The target was a DUF2187 domain-containing protein from Vagococcus, possibly one domain of it: MIGVNKDNVELGEKYNCKTSLLEREFSGTIIAKYENTCIVELLSCAFEDSQKALEYNNRFVIGFNDLA

The starting design was a 93-residue minibinder: NLKKLSPKELAKKIKKKFKTMMKGGKEQLKELFKNNYDGDFPPLVKELYSQFDSYLNKYSKKQPKVVKKLKKKADAFYKKFSSGSDAIDDLIN

The site centred on target strands bearing I31, T37, I39, R59, F60 and V61. Around them lay loop residues S20, L21, Y34 to N36 and N57, and a helical stretch from L54 to Y56. Two binder helices covered this surface. From the first, Q28 hydrogen-bonded to the backbone of target R59 and V61; from the second, D40 did the same with target E35, N36 and T37.

All structures and binding effects here were computed rather than measured, and could be mistaken. Each candidate was made from the incumbent, the best design up to that point.

## Candidate 1: Y37S and P43I

In predicted binding, the Y37S and P43I variant was severely impaired. Binder Y37 had rested against target N36, T37 and G63, and P43 against target Y34. Serine removed an aromatic surface, while isoleucine replaced a compact ring with a branched side chain. The variant could not be placed reliably on the target, and the starting design stayed.

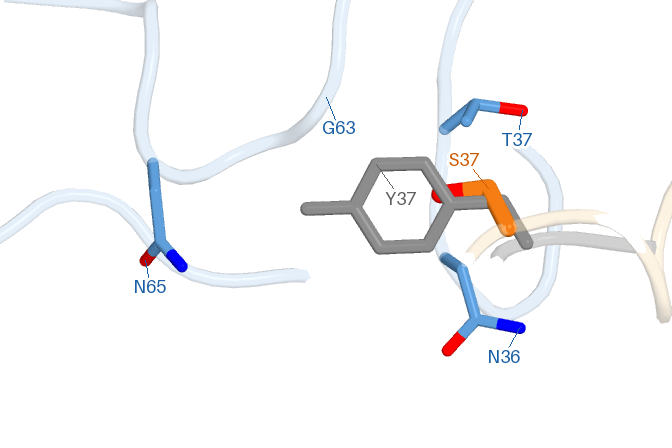
Y37S beside target N36, T37, G63 and N65, with the old side chain gray, the new one orange and target residues blue. The close-ups each come from a single predicted structure, whose polar contacts are dashed; only those that persist from model to model count as bonds in the text.

## Candidate 2: K17R and E47K

Introducing K17R and E47K was predicted to lower binding sharply. Binder K17 had hydrogen-bonded to the backbone of target L54, and E47 had touched target I39 while forming a salt bridge with R59. Lysine may have repelled that arginine, but no dependable complex emerged and the edits were not separated. Neither was kept.

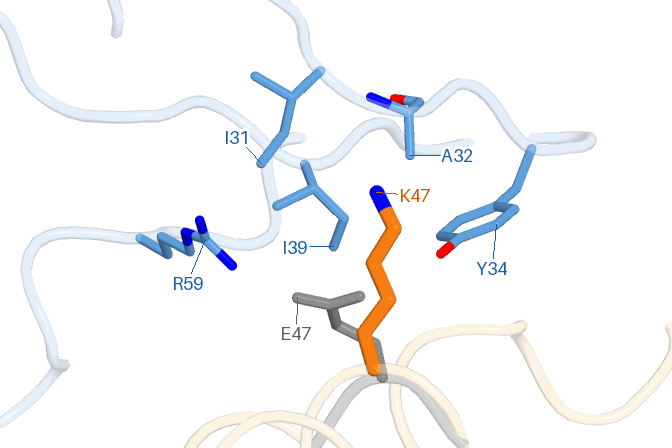
E47K laid onto the earlier pose, near target I31, Y34, I39 and R59.

## Candidate 3: Q28D and D40P

Modelled binding strength for the Q28D and D40P variant seemed far lower than for the incumbent. Both original residues had hydrogen-bonded to target backbone. Aspartate is shorter than glutamine and lacks its amide donor, and proline has no side-chain acceptor, so both networks probably suffered. The binder found no convincing position, and the edits were dropped.

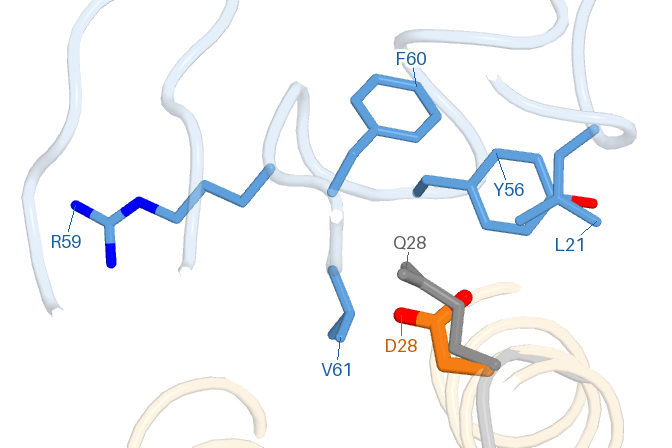
Q28D laid onto the earlier pose, among target L21, Y56, R59, F60 and V61.

## Candidate 4: L32F and E47D

As for L32F and E47D, the binder ended up binding worse in the prediction, and the incumbent stood. F32 kept leucine's contacts with target T37 and V61 and added I62, while D47 still met target I39 and paired with R59. Binder L44 and Q51 also gained packing against target Y34 and R59, respectively. These contacts did not explain the loss.

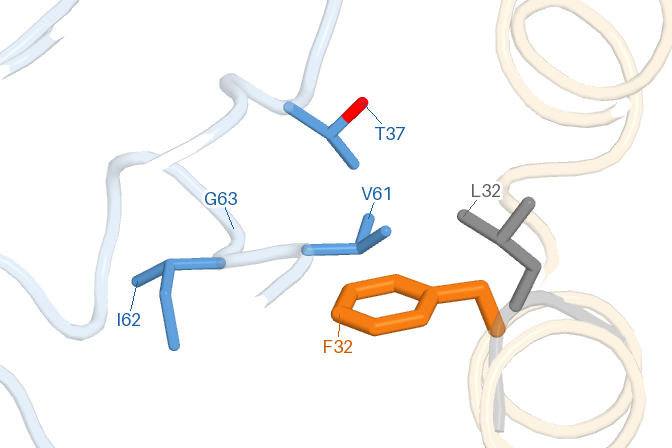
L32F beside target T37, V61, I62 and G63.

## Candidate 5: T20A, E31M and E47F

For T20A, E31M and E47F, the computed result was a gain in binding over the incumbent. A20 only grazed target E55, where threonine had packed. M31 exchanged a hydrogen bond to target S20 for contact with L21, and F47 gave up the salt bridge to lie against target I31, I39 and R59. Covering nonpolar surface plausibly outweighed the lost polar bonds, although no single edit could be credited. All three were carried forward.

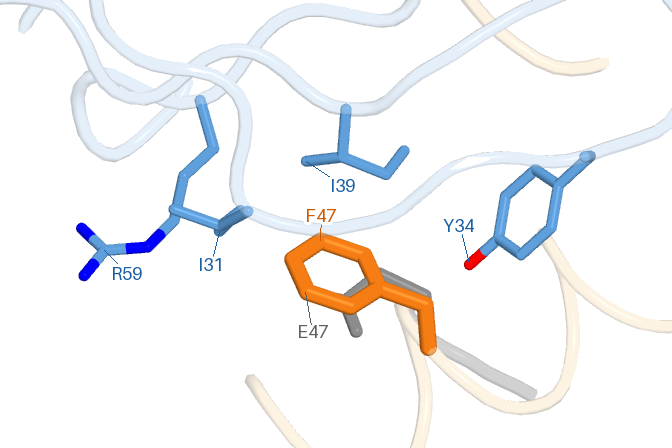
E47F among target I31, Y34, I39 and R59.

## Candidate 6: Y37H, D40K and F47N

With Y37H, D40K and F47N, predicted affinity fell steeply. Histidine offered target N36 and T37 a smaller ring, lysine could not accept the hydrogen bonds that aspartate had, and asparagine put a polar group where phenylalanine had covered target I31 and I39. Any of these could have contributed. No trustworthy arrangement was found, and the set was discarded.

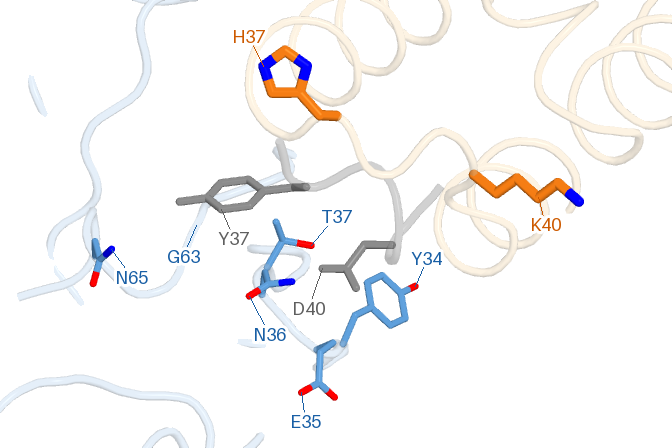
D40K and Y37H laid onto the earlier pose, near target Y34 to T37, G63 and N65.

## Candidate 7: K17L, Q28W and F47R

In modelled binding, the K17L, Q28W and F47R variant was badly impaired. Leucine could not replace the hydrogen bond to target L54, tryptophan was probably too bulky for glutamine's place among target L21, Y56 and V61, and arginine brought positive charge toward target R59. The binder's placement was too uncertain to check these ideas, and the incumbent remained.

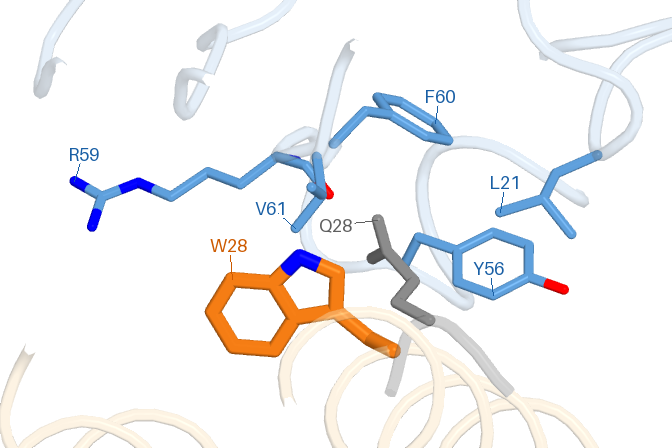
Q28W among target L21, Y56, R59, F60 and V61.

## Candidate 8: P43I

Introducing P43I alone lowered predicted binding greatly. I43 still touched target Y34, but binder D40 lost its packing against target Y34 and E35, and F47 lost target I31. New contacts with target N57, F60 and G63 did not compensate. Proline may therefore have shaped the second helix so that its neighbours sat well, and it was retained. This edit could also have accounted for the first candidate's loss.

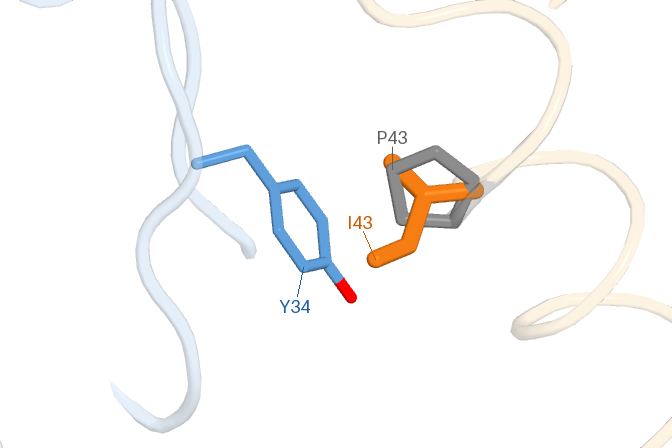
P43I beside target Y34.

## Candidate 9: Q28V and F47D

Computed binding strength with Q28V and F47D seemed far below the incumbent's. Valine had no side-chain amide for the backbone of target R59 and V61. Aspartate might have paired with R59, but could hardly cover target I31 and I39 as the ring had. No reliable complex was obtained, and both edits were left behind.

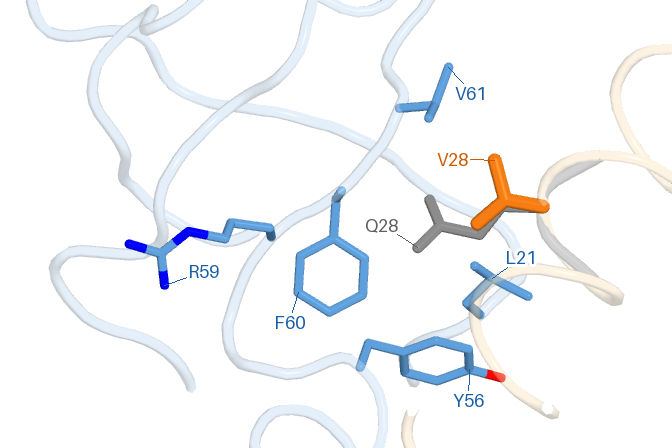
Q28V laid onto the earlier pose, among target L21, Y56, R59, F60 and V61.

## Candidate 10: D40Y

As for D40Y, the binder was predicted to end up binding much worse. D40 had nestled against target Y34 to N36, bonding to the backbone from E35 to T37 and to the T37 side chain. A small carboxylate can gather several closely spaced donors, which a bulky phenol presumably could not. This edit alone left the binder without a clear position, so aspartate stayed.

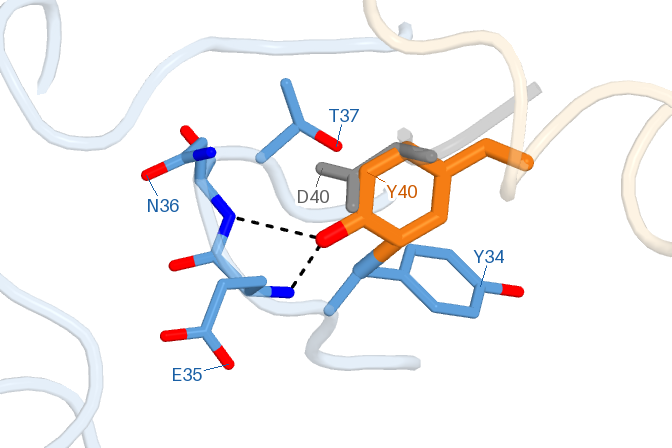
D40Y beside target Y34, E35, N36 and T37.

## Candidate 11: K17Q and Q51D

When binding was computed for K17Q and Q51D, the result was a gain over the incumbent. Q17 preserved the hydrogen bond to the backbone of target L54. D51 kept the bond to target N57 and replaced a hydrogen bond to R59 with a salt bridge. Binder A20 and M21 also settled against target E55 and N57, respectively. Giving R59 an acidic partner again may have helped, though the edits were only tested together. Both entered the incumbent.

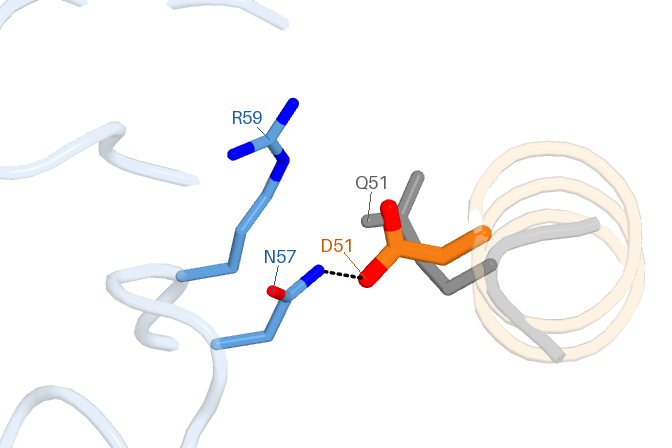
Q51D beside target N57 and R59.

## Candidate 12: Q17E, L32K and D51H

With Q17E, L32K and D51H, expected affinity dropped sharply. Glutamate lacked the donor that Q17 had probably offered target L54, lysine put a charge where leucine had brushed target T37 and V61, and histidine removed the acid facing target R59. With no credible complex, their shares in the loss remained unknown. None was adopted.

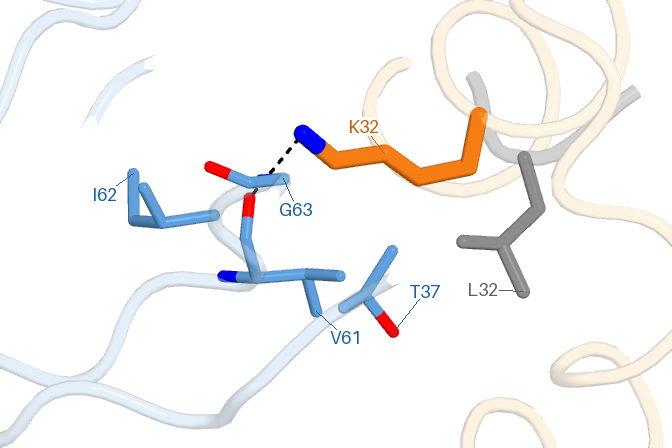
L32K beside target T37, V61, I62 and G63.

## Candidate 13: M31R and L44W

In predicted binding, the M31R and L44W variant was heavily impaired. R31 still lay against target L21, but W44 met target I39 and R59 in place of leucine's partner, V61. Binder Q17 switched its hydrogen bond from target L54 to target Q51, Q28 lost target L21, and Y37 lost target N36, while L32 gained target Y34 and V61. Such scattered changes suggested a shifted binder, perhaps making room for the indole. The incumbent was kept.

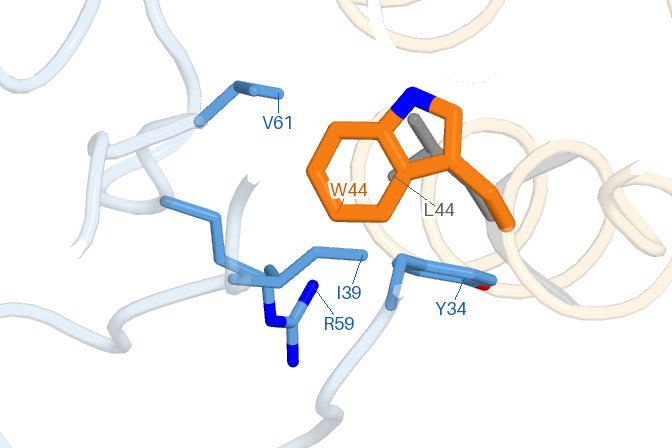
L44W with the old binder laid onto the new pose, near target Y34, I39, R59 and V61.

## Candidate 14: L44F

Introducing L44F was predicted to raise binding. F44 held on to target V61 and reached I39 as well, and binder L32 closed onto V61. Phenylalanine apparently bridged these nonpolar strand residues, whereas leucine had reached only V61 and tryptophan, alongside M31R, had left it. This variant became the incumbent.

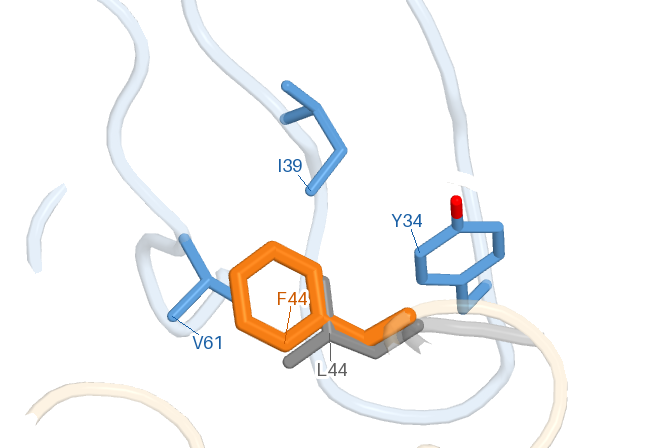
L44F beside target Y34, I39 and V61.

## Candidate 15: N36G and S60A

Modelled binding strength for the binder's N36G and S60A variant seemed about level with the incumbent. Neither position, one in a loop and one in the second helix, touched the target steadily before or after, which probably explained the tolerance. Binder E27 gained contact with target L21 without evident benefit, and the edits were not taken up.

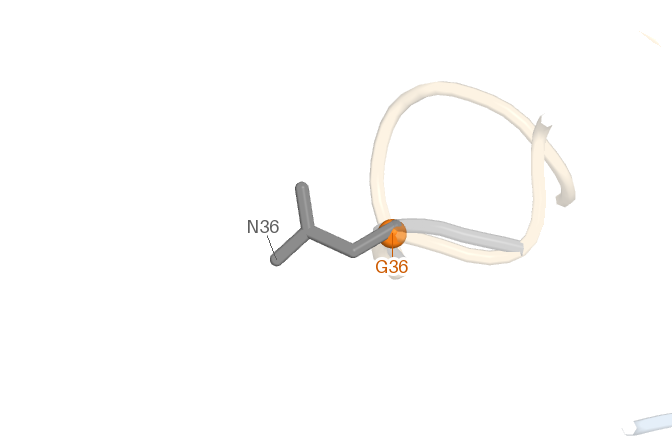
Binder edit N36G, with no target residue close enough to be drawn.

## Candidate 16: K34L

As for K34L, the binder ended up with far worse predicted binding. Neither side chain made lasting contact with the target, yet binder M31 lost target L21, and Y37 lost target N36 and T37. Binder N35 engaged that pair instead, and L32 reached target Y34. The effect seemed indirect, and the contacts did not reveal its cause. Lysine stayed.

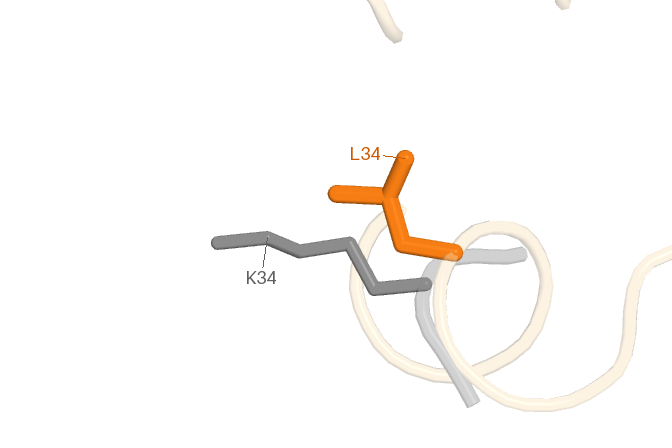
K34L with the old binder laid onto the new pose and no target residue near enough to be drawn.

## Candidate 17: E27G, L32R and D51S

For E27G, L32R and D51S, the computed result was a large loss of binding relative to the incumbent. Glycine removed the side chain bonded to target Y56 and may have loosened the helix. Arginine placed a charge by nonpolar target V61, and serine could not form the salt bridge to target R59. No well-defined complex resulted, and the edits were set aside.

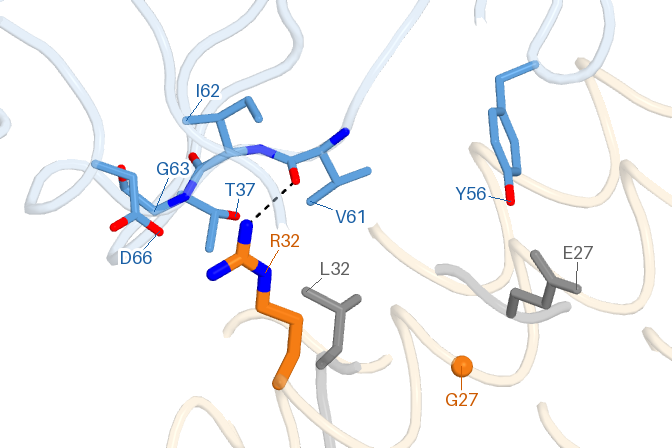
L32R and E27G near target T37, Y56, V61, I62, G63 and D66.

## Candidate 18: G39D

With G39D, predicted affinity stayed about where it was. Glycine had made no steady contact, and aspartate only skimmed target E35 and N36, apparently too lightly to matter. The incumbent was unchanged.

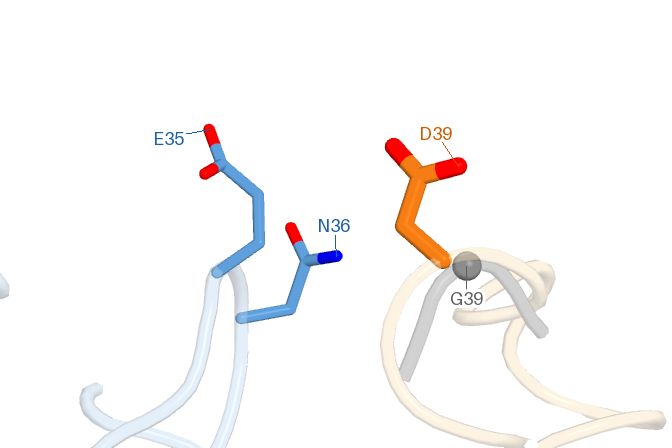
G39D beside target E35 and N36.

## The final design and the needs of the site

The best design was candidate 14, carrying K17Q, T20A, E31M, L44F, E47F and Q51D: NLKKLSPKELAKKIKKQFKAMMKGGKEQLKMLFKNNYDGDFPPFVKFLYSDFDSYLNKYSKKQPKVVKKLKKKADAFYKKFSSGSDAIDDLIN

Its interface was modelled with confidence, and its predicted binding was far better than that of the starting design.

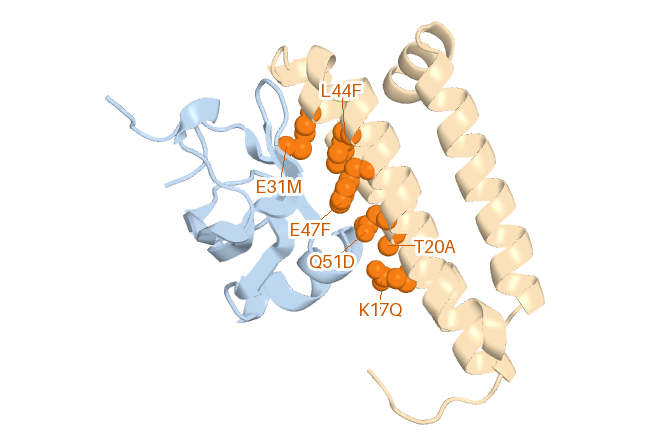
The whole final complex, with the target pale blue, the binder pale orange and side chains that differ from the start as orange spheres.

The predictions favored a binder with two polar anchors on the target's backbone: glutamine at 28 for target R59 and V61, and aspartate at 40 for target E35 to T37. The case for D40 was firmer, since Q28 was never edited alone. They also favored proline at 43 against target Y34 and phenylalanine at 44 across target I39 and V61.

Combined edits supported phenylalanine at 47 over target I31 and I39, methionine at 31 against target L21, aspartate at 51 for target R59, and a hydrogen-bond donor such as glutamine at 17 for target L54. Binder A20, M21, E27, L32 and Y37 completed the interface.

The predictions disfavored replacing either anchor, isoleucine at 43, and leucine at 34 despite its lack of steady contact. Positive charge at 31, 32 or 47 and tryptophan at 44 also accompanied large losses, though always with other edits. Overall, the modelled site preferred nonpolar side chains sized to its strands, with the backbone hydrogen bonds preserved and an acid beside target R59.